# A helical minibinder against ribonucleotide reductase

Our starting design is a 90-residue, three-helix minibinder, which lays mainly its first and third helices against a helical face of the ribonucleoside-diphosphate reductase large subunit.

The target sequence: MEEVHIDKITSRIKKLCYGLNMDFVDPVSITLKVISGIYSGVTTVELDNLAAETAATMTTDHPDYAVLAARLAISNLHKETKKQFSVM

The starting design: SRAERREAERLRREAERLISEELARVGRAIMEGDIGEVVVTLEAVLEQARPVLEALIRAFPDDAEAIRTFIRSLRLNIRIVRRVARFYEQ

Predicted complex (target, then binder):
Amino acid sequence: MEEVHIDKITSRIKKLCYGLNMDFVDPVSITLKVISGIYSGVTTVELDNLAAETAATMTTDHPDYAVLAARLAISNLHKETKKQFSVM
Amino acid sequence: SRAERREAERLRREAERLISEELARVGRAIMEGDIGEVVVTLEAVLEQARPVLEALIRAFPDDAEAIRTFIRSLRLNIRIVRRVARFYEQ
């Protein structure tokens, strides 16, 4: 039973917004959409992937969301690679 | 046996090195705004890592589900990047 921390989700997204037009890119909007789609027992991996997927859907709203989605996806892959293979 | 364990450790380290090195290149390409290069590099990562990951699954059934989950996550994130890359190709 995992607790979802909205502030952690938003903070992670904000860290990846460097250089983007923040007049149009809204990390809180992404977080709210992610929250609306989660369930009890969701894993951090699933949350990370949902955040990237959510940003990708918002690309039609502003092209900087495409950059953000790519950054989130790569950040997810770095985390997953380290998690799976660095602990021995 | 010890030999099998050492070979598994080597295979695991090889997978980590290969994937991590290529993901670092991808990170730099994203910072430079080169989304097309990102897609090409990620597809190459999957192609290069797949045989190593599949060998790990065959050698270590107890770890197989975790490795399959990782492959699914890798494929999902590549698909996400491919989706957004279309907005830059047109």

The binder's first helix follows the target from Ala70 to Phe85, while its third also reaches across to the stretch from Asn49 to Thr59. All the structures and binding outcomes here are computed, not measured. We compare each mutant with the parent sequence, meaning the best design up to that point.

## The second helix and the target's asparagines

We begin with V45L, at a second-helix valine that has no steady contact with the target. Should the binder carry V45L, its predicted affinity will rise. The leucine makes no steady contact either, so the contacts don't explain the gain, though better packing within the binder could. V45L joins the parent sequence.

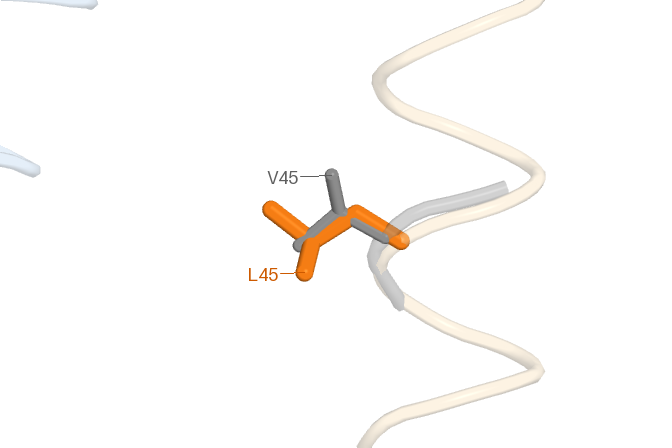
V45L, with no target residue near enough to draw; close-ups show old side chains in gray, new ones in orange and target residues in blue. These views use one predicted model apiece and draw its polar contacts as dashes; the description keeps to bonds found in a majority of the models.

N77D changes a third-helix asparagine that hydrogen-bonds to the target's Asn49 and Asn76 and rests against its Ala73 and Leu77. Taken alone, this mutant is predicted to bind far less tightly than the parent sequence. Aspartate retains only Ala73. An amide both donates and accepts hydrogen bonds, whereas a carboxylate only accepts, and its charge is probably costly to bury here. We keep the asparagine.

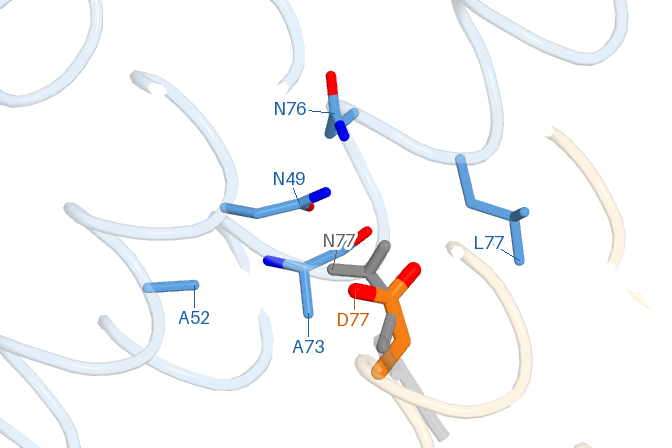
N77D beside the target's Asn49, Ala73, Asn76 and Leu77.

## Along the first helix

A15I enlarges an alanine that touches the target's Phe85. In the model, it leaves binding essentially unchanged. Isoleucine meets the same ring, so the extra bulk seems to add little, and alanine stays.

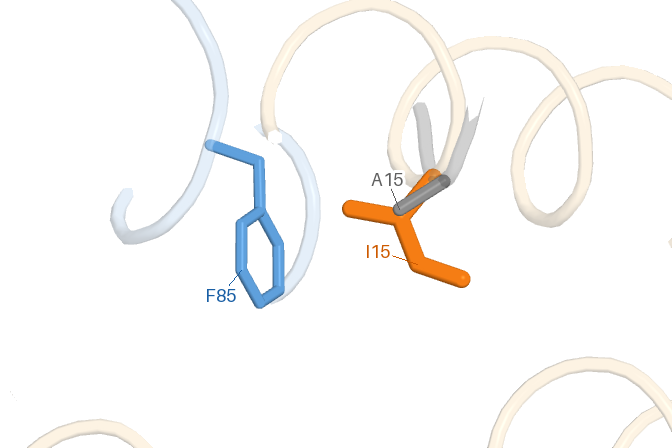
A15I beside the target's Phe85.

Next we pair I30M, which sits against the target's Ala70 and Ile74, with L74H, on the third helix against the target's Leu77. Predicted engagement of the target wanes. Methionine adds the target's Arg71, and histidine still meets Leu77. A polar ring may suit that leucine poorly, but we cannot separate the two mutations, and neither is kept.

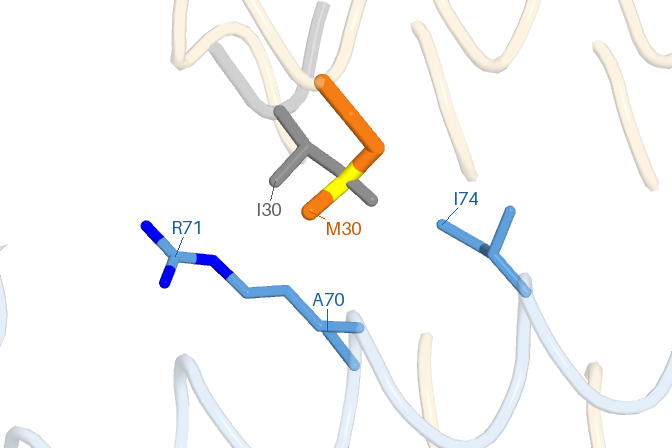
I30M with the target's Ala70, Arg71 and Ile74.

R12A removes an arginine that hydrogen-bonds to the backbone of the target's Gln84, and I35F replaces a second-helix isoleucine with no steady target contact. If both are engineered into this binder, the target is expected to find it a tighter partner. Ala12 now meets the target's Met88, as does the binder's Phe60, while Phe35 reaches the target's Val67 and Ala70. Added nonpolar contact at both ends of the interface plausibly helps, although neither mutation can claim the credit. Both enter the parent sequence.

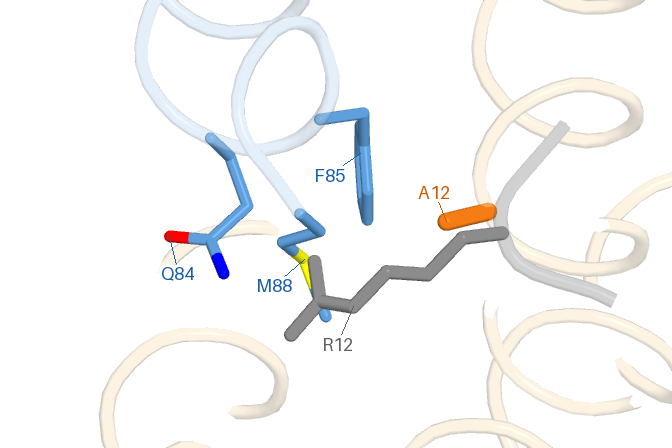
R12A near the target's Gln84, Phe85 and Met88.

## The two ends of the interface

E16R changes a glutamate lying against the target's Phe85 and Ser86, and Y88S shrinks a third-helix tyrosine on the target's Ala66. This mutant looks, computationally, like a far worse binder than the parent sequence. Both new side chains merely graze the target. Lost packing at either end could be responsible, and we drop the pair.

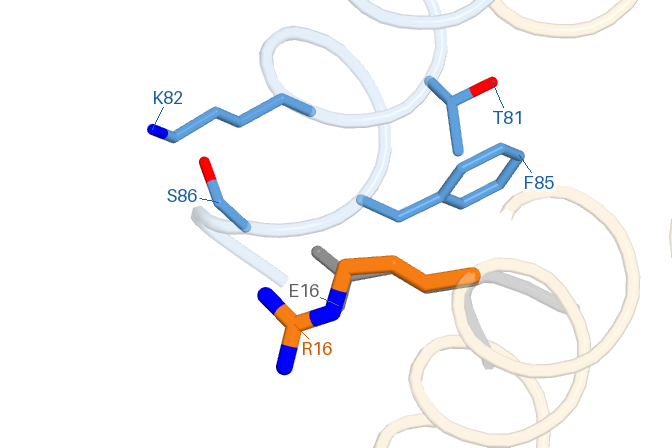
E16R near the target's Thr81, Lys82, Phe85 and Ser86.

Now take D63Y, at a loop aspartate touching the target's Met88, with L74V, at the leucine facing the target's Leu77. Should the binder carry both, its predicted affinity will fall sharply. Each new residue keeps its partner, but the binder's Ser73 loses a hydrogen bond to the target's Glu80, and its Val84 leaves the target's Ala56. Valine is shorter than leucine and less favorable in a helix, which may matter, though the tyrosine could also be at fault. Neither is kept.

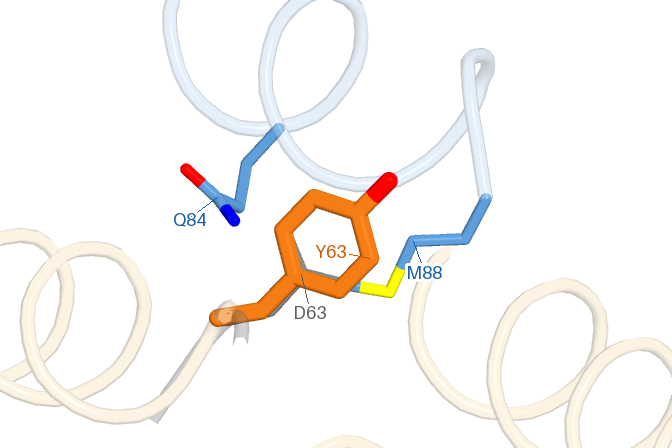
D63Y beside the target's Gln84 and Met88.

## Along the third helix

N77F replaces the asparagine bonded to the target's Asn49, and F87E replaces a ring resting on the target's Thr59 and Thr60. This mutant may well bind less tightly than the parent sequence, the model suggests. Phe77 spreads over the target's Ala70, Ala73, Ile74 and Leu77 but cannot make the hydrogen bond, and Glu87 holds only Thr59. Wider packing may not repay those losses, and the parent sequence stands.

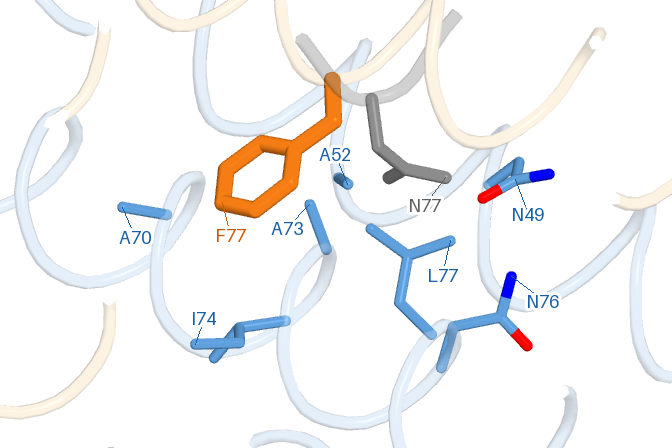
N77F among the target's Asn49, Ala73, Ile74, Asn76 and Leu77.

F70Y adds a hydroxyl to a ring seated against the target's Glu80, Thr81 and Phe85. It strengthens predicted binding. Tyrosine keeps those neighbors, adds the target's Gln84 and hydrogen-bonds to Thr81. The likely lesson is that a polar group pays when it finds a partner without sacrificing packing. We carry F70Y forward.

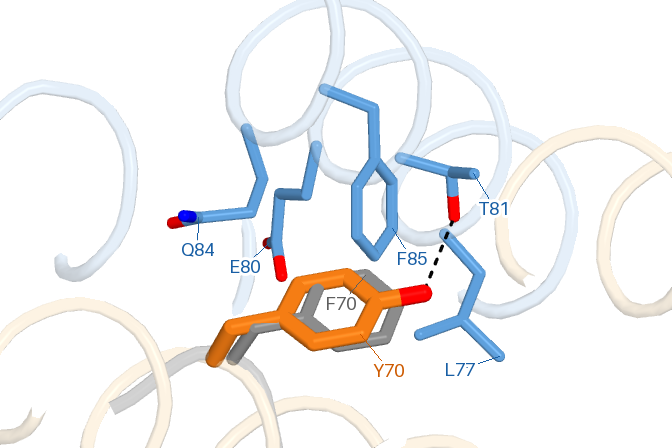
F70Y with the target's Glu80, Thr81, Gln84 and Phe85.

T69Q alters a threonine with no steady target contact, while Y88M replaces a tyrosine that now touches the target's Val67 and hydrogen-bonds to its Pro63 backbone. Modelled engagement of the target intensifies. Gln69 also makes no steady contact, and the binder's Met88 settles against the target's Pro63 and Ala66. Flexible methionine may fit this nonpolar patch well, or glutamine may steady the helix. Both join the parent sequence.

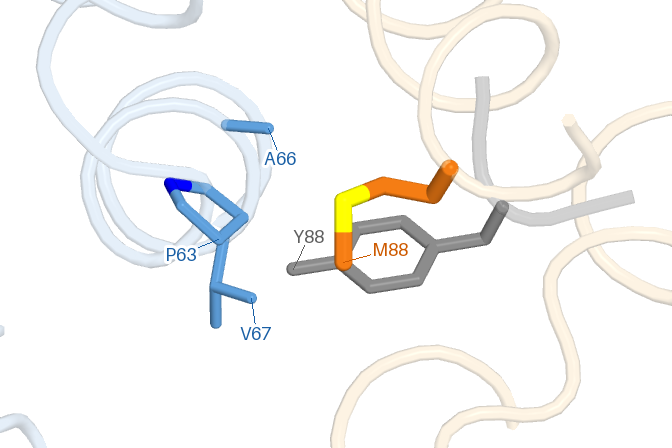
Y88M beside the target's Pro63, Ala66 and Val67.

## Around the target's Asn49 and Thr81

Y70N removes the ring bonded to the target's Thr81, and N77L removes the amide bonded to its Asn49 and Asn76. If we engineer in both, the target is predicted to find the binder a looser partner. Asn70 still bonds to Thr81 and touches Phe85, but loses Glu80 and Gln84. Leucine meets the target's Ala73 and Ile74 without hydrogen bonds. Either loss could explain the result, and we keep neither mutation.

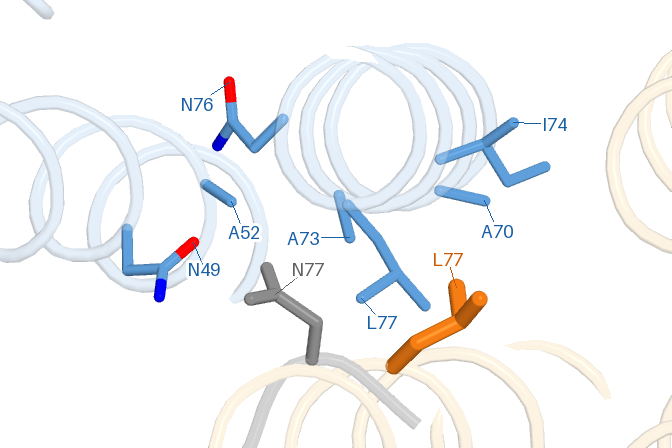
N77L among the target's Asn49, Ala73, Ile74, Asn76 and Leu77.

N77D returns on the current parent sequence, where the asparagine again bonds to the target's Asn49 and Asn76. This mutant looks like a worse binder in the prediction. As before, aspartate touches only the target's Ala73, suggesting that the intervening mutations have not removed the need for the amide. Asparagine stays.

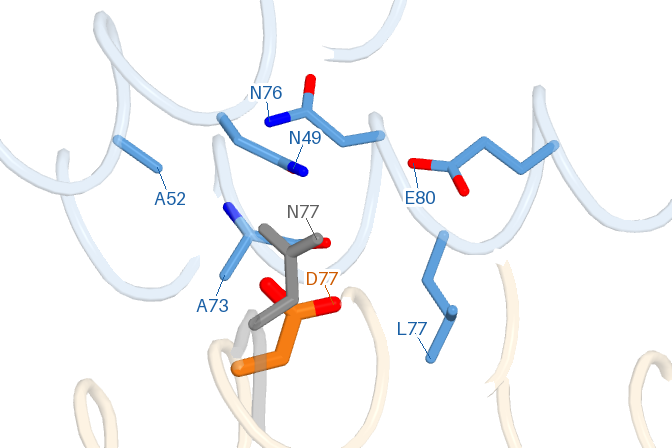
N77D with the target's Asn49, Ala73, Asn76, Leu77 and Glu80.

## The target's alanine-rich surface

I80V trims an isoleucine lying on the target's Ala52 and Glu53. Should the binder carry it, its predicted affinity will hold about steady. Valine keeps both neighbors and adds the target's Ala73, so either branched side chain seems adequate. The parent sequence keeps isoleucine.

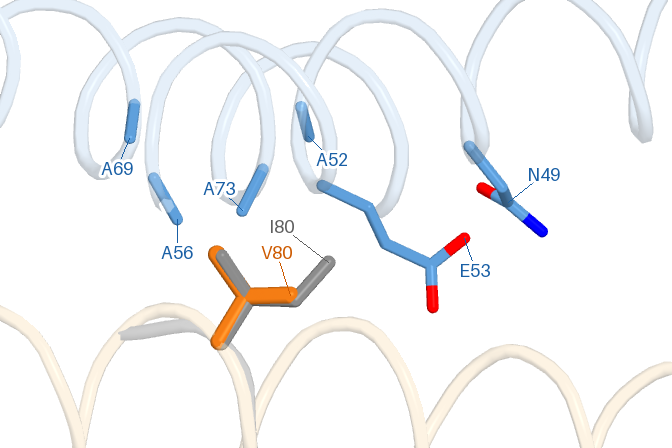
I80V near the target's Ala52, Glu53 and Ala73.

R83F changes an arginine that only brushes the target's Ala56 and Thr57. Taken alone, the mutant is expected to bind about as tightly as the parent sequence. The ring just skims Ala56 and Thr59, probably too peripheral to matter, and we leave it out.

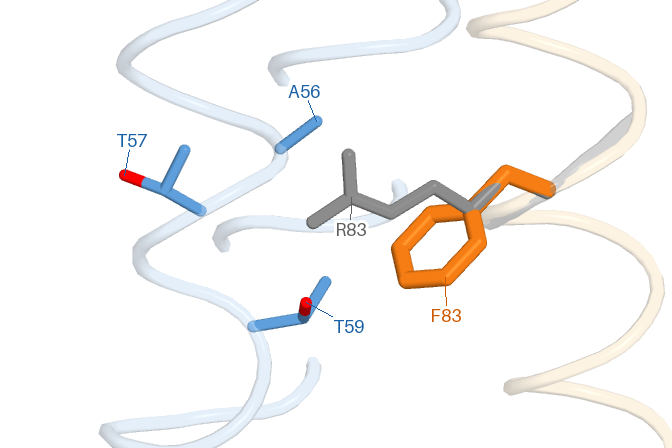
R83F near the target's Ala56, Thr57 and Thr59.

A66G removes a methyl group that grazes the target's Gln84, and V81M lengthens a valine on the target's Ala70 and Ile74. Together they leave predicted binding about the same. Glycine still grazes Gln84, while methionine keeps only Ala70. Small effects may cancel, and neither mutation is adopted.

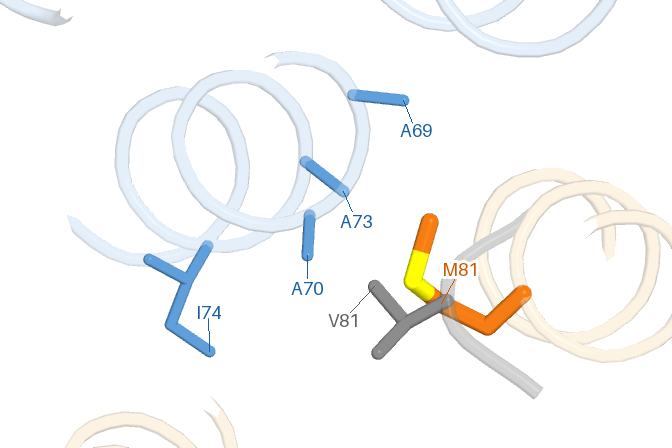
V81M beside the target's Ala70, Ala73 and Ile74.

V84A shrinks a valine between the target's Ala56 and Ala66. Computed engagement persists largely unchanged. Alanine loses Ala56, but the binder's Ile80 picks up the target's Ala69 and Ala73, perhaps compensating. Valine stays.

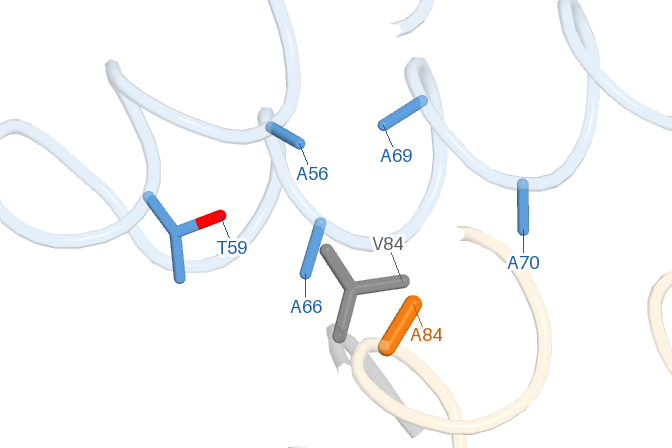
V84A near the target's Ala56 and Ala66.

## The target's Phe85 and Asn49 patches

L56F enlarges a second-helix leucine touching the target's Phe85 and Met88. If it is engineered in, the target is expected to find the binder a looser partner. The ring makes no steady target contact, and the binder's Ala12 and Phe60 both lose the target's Met88. Extra bulk probably disrupts this cluster, so leucine stays.

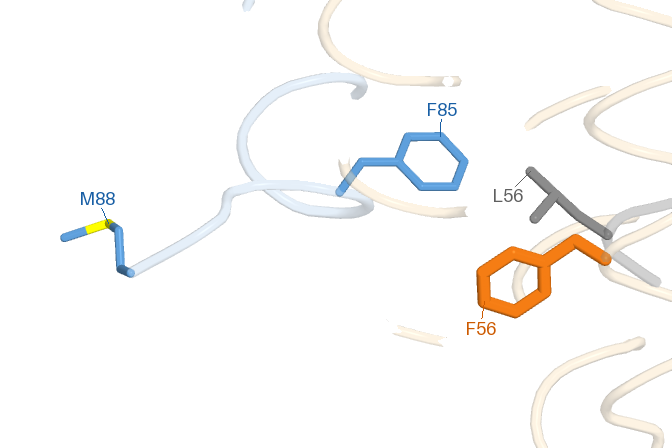
L56F near the target's Phe85 and Met88.

L76I changes a leucine against the target's Asn49, alongside N77D at the amide bonded to the target's Asn49 and Asn76. This mutant looks like a far worse binder in the model. Isoleucine still touches Asn49, and aspartate keeps the target's Ala73 and Leu77, but the amide's hydrogen bonds vanish, as does the one from the binder's Ser73 to Asn49. N77D already hurts predicted binding alone, so isoleucine's share is uncertain. Neither is kept.

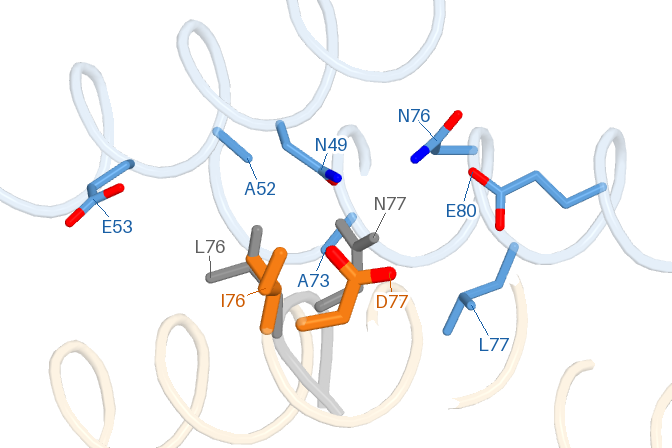
N77D and L76I near the target's Asn49, Ala73, Asn76 and Leu77.

## What this target wants

The best design carries R12A, I35F, V45L, T69Q, F70Y and Y88M. It is predicted to bind far better than the starting design, with a confidently modelled interface.

Its sequence: SRAERREAERLAREAERLISEELARVGRAIMEGDFGEVVVTLEALLEQARPVLEALIRAFPDDAEAIRQYIRSLRLNIRIVRRVARFMEQ

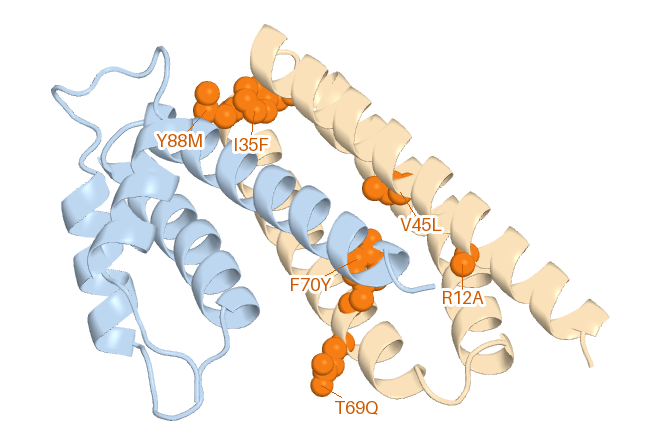
The final complex, with the target pale blue, the binder pale orange and side chains that differ from the start as orange spheres.

The predictions favor a largely nonpolar interface with well-placed neutral hydrogen bonds. Binder position 77 wants asparagine, facing the target's Asn49 and Asn76, with the binder's Ser73 bonding nearby. Position 70 favors tyrosine, combining ring packing with a bond to the target's Thr81.

Around these, the binder's Ile19, Leu23, Val26, Ile30 and Leu74 cover the target from Ala70 to Thr81. Leucine at binder position 56 suits the target's Phe85 and Met88, while the binder's Phe87 and Met88 cover the target's Pro63 region. Binder positions 15, 80 and 84 tolerate modest changes in nonpolar size, and position 83 accepts arginine or phenylalanine.

The predictions argue against aspartate at binder position 77 and phenylalanine at 56. More tentatively, since these were tested only in pairs, they discourage nonpolar residues at 77, replacing Leu74, and putting small or charged residues in place of the bulky ones at 70, 87 and 88.